Researcher: The target is the hemin receptor from a Bryobacteraceae bacterium.

Target sequence: MTNSERQLIRESFAGIAPITGPLSLLFYGRLFELDPSMRQMFRGDIALQGRKLMDMLATVVDNLDRLDTIQPALHAMGQRHVAYGVLPAHYDTVQNAMIWALGQALEDGLTLDARAAWRSVLSSLSEGMKAGAAQLTQNS

Starting minibinder: MKKREKKREFFIQLDEYYQEIAEIQDDDDDDDDDDGKPKGFKKTPIAKRFYEAVKEANEKIGFSDELYKVLINQKEILLD

Predicted complex (target, then binder):
């Protein structure tokens, strides 16, 4: 990940920080529109889960220069997601929903380069979780 | 411009509603509402204010159809 990409992500996230509630609302609303079957994976309190998601994003943004340090946590998270019924294709849907939500929240503030930087980071997170999930499903 | 500033101010207002809803789950309101879905009643007044705020903002600001549809169709918060 380049320094330019890190800067784009930090700048766009600064614009999101005061409105993380609405960002999570846009994310989940879009996610369930793209794939309604995923609703059953979030049977608990969506608002609380949204706060946890936004806290995780803040942690990622704070550690953009050392994302290797969070790989064990991503691995474990991916393994837990298998129990909820999450499949590899669901991570693509999650990425698309998040990028859409960022675009709605930031409008012109999410440039094409910032959008690409966010997709790169989100893809890296998803690959970490898929790697964890793959160990469990290979044993089945 | 002025329209973008109004939209951002609205999102800041919306964040307050979201934080209120999330705090209901953290307030130790663990009476009879811990296992069923009829328990949305404590969130209903906040969800109604949220819904009405979205409708009013759309009339004043003019959200895209795509955005408005997502904001107004929050079944899990608005209880239908």
């Amino acid at each position: 990940m380049t320094n330019s990409e890190r800067q784009l992500i930090r700048e766009s996230f600064a614009g999101i920080a005061p409105i993380t509630g609405p960002l999570s609302l846009l994310f989940y609303g879009r996610l369930f529109e793209l794939d309604p079957s995923m609703r059953q994976m979030f049977r608990g309190d969506i608002a609380l889960q949204g706060r946890k998601l936004m806290d995780m994003l803040a942690t990622v943004v704070d550690n953009l220069d050392r994302l290797d340090t969070i790989q064990p946590a991503l691995h474990a998270m991916g393994q837990r997601h298998v129990a909820y019924g999450v499949l590899p294709a669901h991570y693509d849907t999650v990425q698309n929903a998040m990028i859409w939500a960022l675009g709605q929240a930031l409008e012109d503030g999410l440039t094409l380069d910032a959008r690409a930087a966010w997709r790169s980071v989100l893809s890296s997170l998803s690959e970490g979780m898929k790697a964890g999930a793959a160990q469990l499903t290979q044993n089945s | 411009m002025k329209k973008r500033e109004k939209k951002r101010e609205f999102f800041i207002q919306l964040d307050e509603y979201y934080q209120e809803i999330a705090e209901i789950q953290d307030d130790d309101d663990d009476d009879d509402d811990d296992d069923g879905k009829p328990k949305g009643f404590k969130k209903t007044p906040i969800a109604k204010r949220f819904y009405e705020a979205v409708k009013e903002a759309n009339e004043k600001i003019g959200f895209s159809d795509e955005l408005y549809k997502v904001l107004i169709n929050q079944k899990e918060i608005l209880l239908d």

Modeller: Every structure and binding outcome here is a computational prediction, not a measurement.

Researcher: The binder's Ile77, on helix 3, only grazes the target's Leu25. If the I77V variant were built, would it be predicted to beat the starting design?

Modeller: Probably not; they'd be even. Valine packs against the target's Leu25 and Ile46, so either branched side chain seems to serve. The starting design remains the baseline.

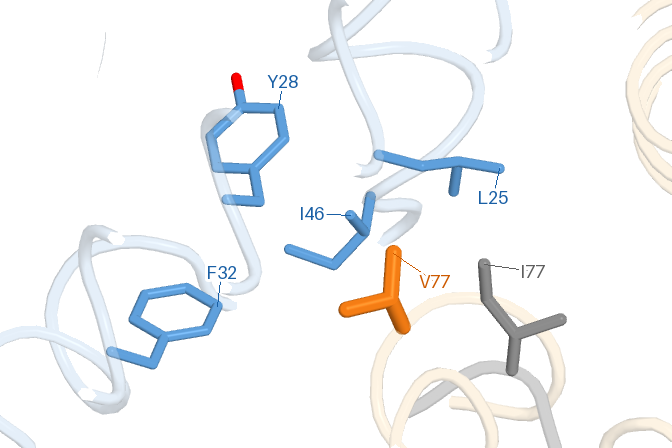
I77V near the target's Leu25 and Ile46, with the old side chain gray, the new one orange and target residues blue. Each close-up shows one of several predicted models, with close polar atoms joined by dashes; only those that persist from model to model count as bonds in the text.

Researcher: On helix 1, Arg8 hydrogen-bonds to the backbone of the target's Gly15. Would you expect R8F to loosen the binder's hold?

Modeller: Yes, the modelled hold loosens. Phenylalanine rests on the target's Ile19 but cannot donate that hydrogen bond, and the packing apparently doesn't compensate.

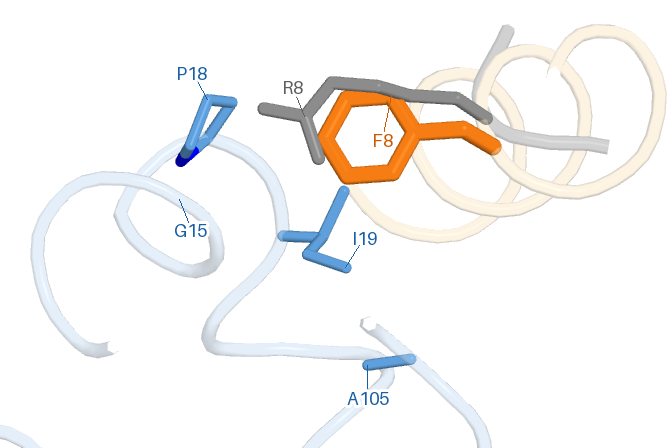
R8F with the target's Gly15 and Ile19.

Researcher: Ile12 brushes the target's Pro18 and Ile19. Does I12W show enhanced predicted affinity?

Modeller: No, diminished. Tryptophan packs on Ile19, but the binder's Arg8 loses its hydrogen bond, and Ala22 and Phe50 lose their packing. The bulky ring may shift how the binder sits.

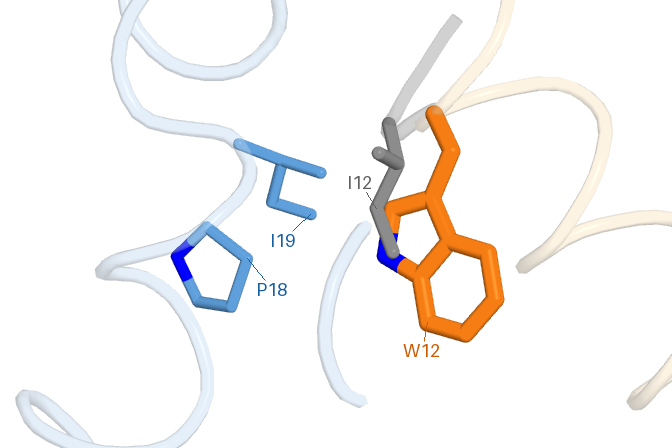
I12W beside the target's Pro18 and Ile19.

Researcher: Gln74, on helix 3, lies against the target's Leu25. Is Q74M predicted to be a stronger binder or a weaker one?

Modeller: A stronger one, and it becomes the baseline. Methionine reaches both Leu25 and Leu26 of the target, and a flexible, nonpolar chain probably suits those leucines better than an amide. The binder's Leu71 lets go of Leu26, while its Tyr18 gains a backbone hydrogen bond to the target's Arg51, and its Asp80 a salt bridge to Arg39.

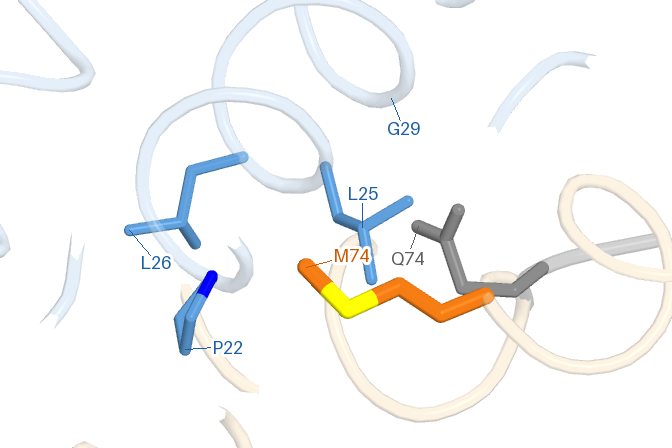
Q74M with the target's Leu25 and Leu26.

Researcher: Ile12 now packs on the target's Ile19, and Glu76 skims its Arg39. Is I12A+E76D a predicted upgrade?

Modeller: No, a downgrade. Asp76 makes a backbone hydrogen bond with Arg39, but Ala12 hardly reaches Ile19, and the binder's Asp15 loses its contacts with the target's Ile19 and Gly21. Weaker support along that loop could explain it, though neither replacement is isolated.

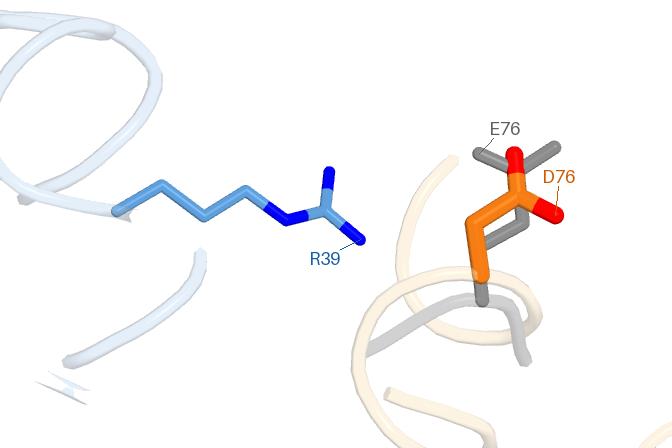
E76D beside the target's Arg39.

Researcher: Lys7 forms a salt bridge with the target's Glu107 and hydrogen-bonds to its Gln104 backbone, while Leu14 packs on its Pro22. Would K7M+L14E be expected to outbind the baseline?

Modeller: Probably not; it would fall far short, with no reliable bound structure to inspect. Methionine cannot make lysine's polar links, and glutamate puts a charge against a nonpolar proline. Either could be responsible.

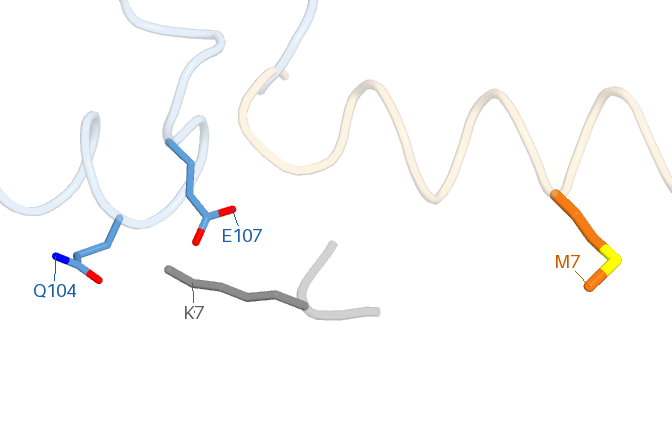
K7M overlaid on the baseline's pose, near the target's Gln104 and Glu107.

Researcher: Arg8 bonds to the target's Gly15 backbone, and Met74 covers its Leu25 and Leu26. Would you expect R8E+M74Y to loosen the hold?

Modeller: Yes, the predicted hold is much looser, and the binder's placement is uncertain. Glutamate, like phenylalanine earlier, lacks arginine's hydrogen-bond donors, and a rigid tyrosine may fit poorly among the leucines. Their effects can't be separated.

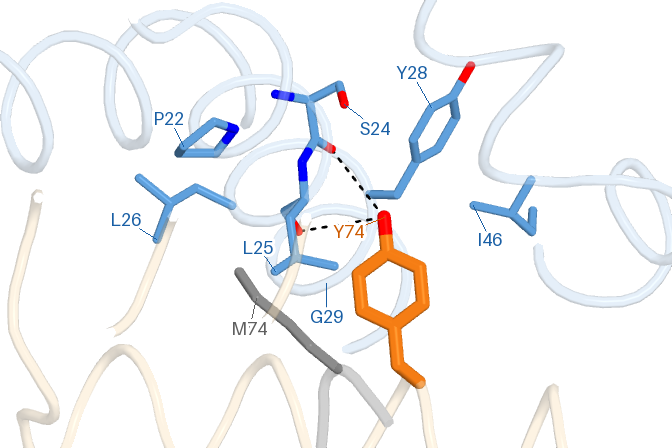
M74Y near the target's Leu25, Leu26 and Gly29.

Researcher: Leu67, on helix 3, packs against the target's Gln104. Does L67F enhance the computed affinity?

Modeller: No, it diminishes it. The ring keeps Gln104 and adds the target's Leu26, which the binder's Leu71 also regains. However, Ala22 loses the target's Arg51, and Lys43 its salt bridge to the target's Asp45. A local gain may come at the cost of fit elsewhere.

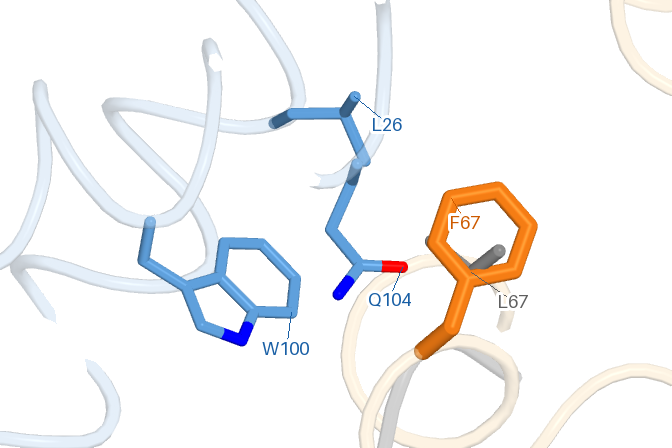
L67F among the target's Leu26, Trp100 and Gln104.

Researcher: And L67V, at that same contact with Gln104: stronger or weaker in the predictions?

Modeller: Weaker. Valine touches the target's Trp100 and Gln104, and Asp15 gains a bond to the target's Thr20 backbone. But the binder's Phe11 and Leu14 lose packing, and Tyr18 its bond to Arg51. With both larger and smaller side chains faring worse, leucine seems to space the helices well.

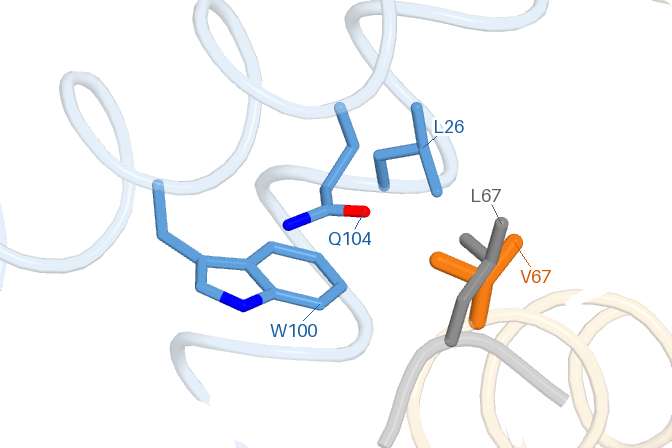
L67V with the target's Leu26, Trp100 and Gln104.

Researcher: Gly40, on helix 2, has no lasting target contact, and Lys69 forms a salt bridge with the target's Glu33. Is G40R+K69R a predicted upgrade?

Modeller: Yes, an upgrade, and both carry forward. Arg69 keeps the bridge despite lying near the target's positively charged Arg30, while Arg40 still has no consistent contact. The binder's Gln25 picks up the target's Leu48, and Leu71 takes over Leu26 from Met74. These contacts don't clearly explain the gain or credit either replacement.

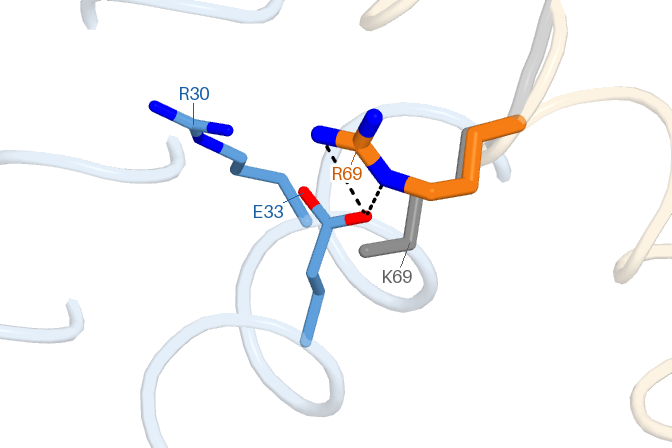
K69R near the target's Arg30 and Glu33.

Researcher: Phe11 nestles among the target's Ile19, Pro22, Leu26 and Ala105. Would an F11Y variant be predicted to beat the baseline?

Modeller: Probably not; it falls far short and finds no dependable binding position. The only addition is a hydroxyl, which probably lacks room or a hydrogen-bond partner in this nonpolar pocket.

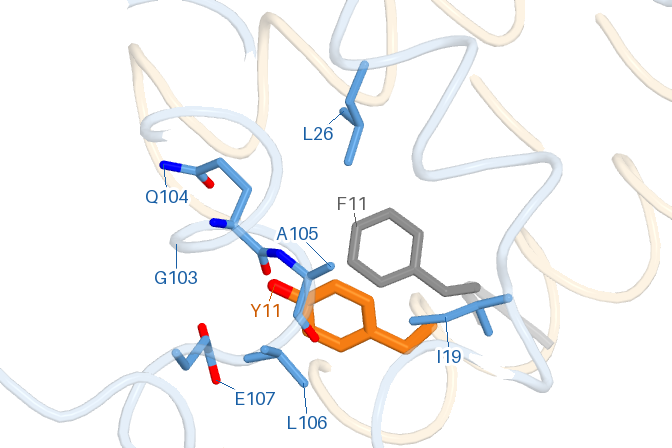
F11Y overlaid on the baseline's pose, among the target's Ile19, Leu26 and Ala105.

Researcher: Asp15 packs on the target's Ile19 and Pro22 and bonds to its Gly21 backbone. Gln25 bonds to the target's Asp45 and touches Leu48. Would you expect D15Q+Q25K to loosen the hold?

Modeller: No, the modelled hold is about unchanged, so the baseline stays. Gln15 bonds to the backbones of Thr20 and Gly21, but Lys25 finds no stable partner, and the binder's Gln19 and Asp26 lose their links to the target's Arg51. Gains and losses may cancel.

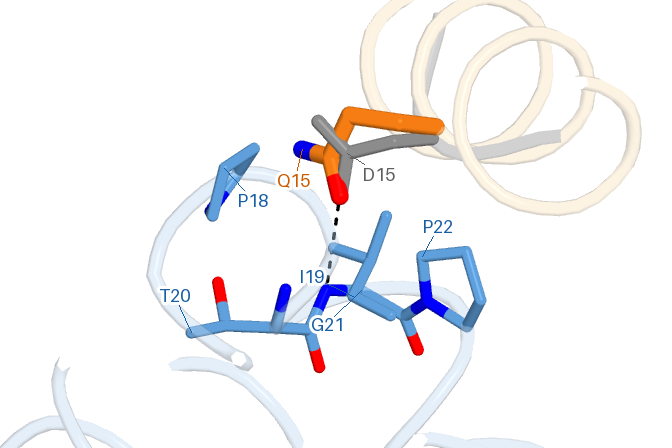
D15Q beside the target's Thr20, Gly21 and Pro22.

Researcher: Leu71 packs on the target's Leu26. Does L71I show enhanced predicted affinity?

Modeller: No, diminished. Isoleucine scarcely reaches Leu26. It branches closer to the backbone, so it probably puts the same bulk in a less useful place.

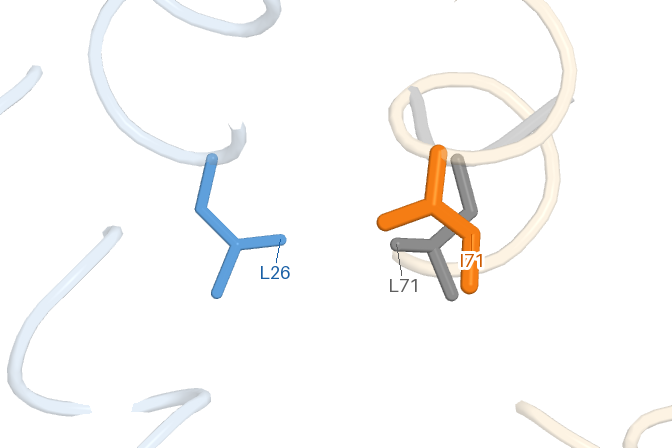
L71I beside the target's Leu26.

Researcher: Asp15 lies along the target's Ile19, Gly21 and Pro22, and Val70 rests on its Leu26, Gly29 and Trp100. Is D15Q+V70I predicted to bind more strongly or more weakly?

Modeller: Neither; it binds about equivalently and isn't kept. Gln15 again adds the Thr20 bond, and Ile70 extends to the target's Arg30 and Glu33. But the binder's Gln19 and Ala22 lose the target's Arg51, and Gln25 loses Leu48, perhaps offsetting the additions.

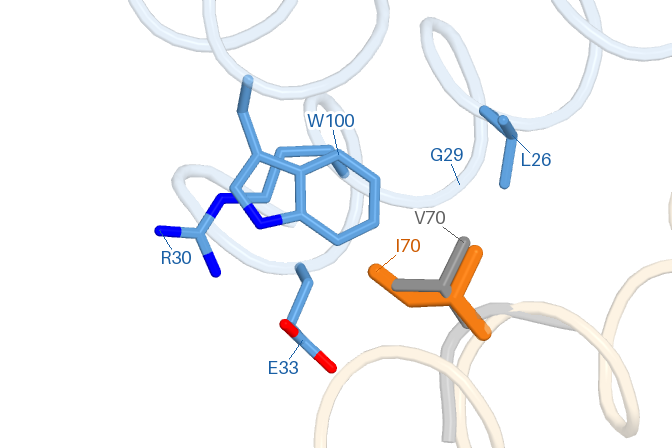
V70I among the target's Leu26, Gly29, Arg30, Glu33 and Trp100.

Researcher: Ile12 packs on the target's Ile19, while Glu66 forms a salt bridge with its Arg30 and leans on Trp100. Is I12L+E66D a predicted upgrade?

Modeller: No, a large downgrade, with no trustworthy docked arrangement. Leucine may fit Ile19 differently, and the shorter aspartate may miss Arg30, but this pair alone can't tell us which matters.

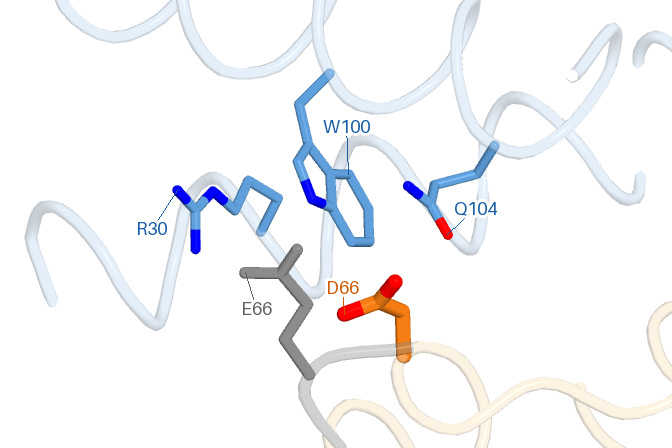
E66D near the target's Arg30 and Trp100.

Researcher: Asp15 still contacts the target's Ile19, Gly21 and Pro22, and Glu66 its Arg30 and Trp100. If D15R+E66D were built, would it be expected to beat the baseline?

Modeller: Most likely, yes, and both are kept. Arg15 retains the packing and hydrogen-bonds to the target's Pro18 backbone instead of Gly21. Asp66 trades the Arg30 bridge for a hydrogen bond to Trp100. The binder's Phe11 and Leu67 gain packing, although some contacts with the target's Arg51 and Asp45 go. Neither replacement can take sole credit, but Asp66 is tolerated here, which casts suspicion on I12L in the previous variant.

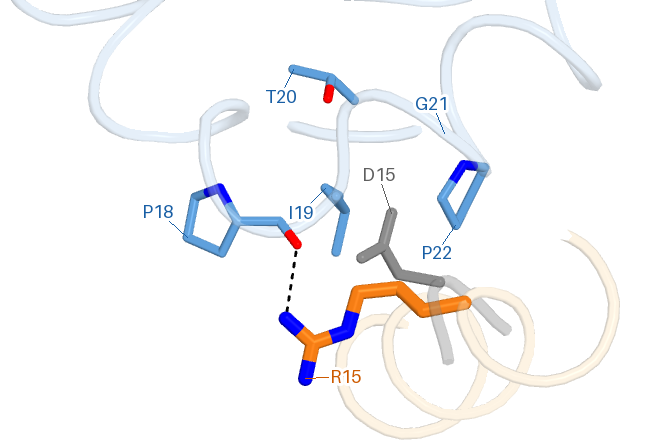
D15R with the target's Pro18, Ile19 and Pro22.

Researcher: Which design is best overall?

Modeller: That last one, carrying D15R+G40R+E66D+K69R+Q74M. It is predicted to bind far better than the start, with a confidently modelled interface.

Final sequence: MKKREKKREFFIQLREYYQEIAEIQDDDDDDDDDDGKPKRFKKTPIAKRFYEAVKEANEKIGFSDDLYRVLINMKEILLD

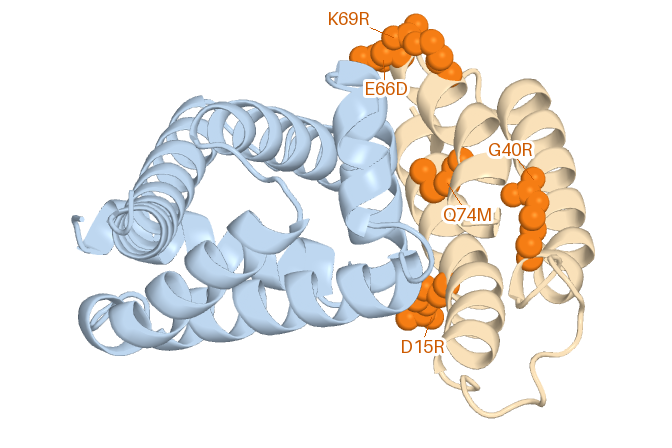
The final complex, with the target pale blue, the binder pale orange and side chains that differ from the start as orange spheres.

Researcher: What does this target want from a binder?

Modeller: The predictions favor closely fitted nonpolar side chains from helices 1 and 3 over the target's Ile19, Pro22, Leu25, Leu26 and Trp100. On the binder, that means phenylalanine at 11, leucine at 14, 67 and 71, methionine at 74, and valine or isoleucine at 70 and 77.

Around that core, they favor hydrogen-bond donors at binder positions 8 and 15 for the target's backbone, and Tyr18 bonding to the backbones of its Ala47 and Arg51. Charges pair up too: the binder's Lys7, Arg69, Asp26 and Asp80 meet the target's Glu107, Glu33, Arg51 and Arg39, respectively.

They disfavor a hydroxyl on Phe11, removing Arg8's donors, resizing Leu67 and changing Leu71's branching. Every variant replacing Ile12 also fares worse, though only tryptophan appears alone. Extra local contacts are no guarantee of better predicted binding when others slip elsewhere.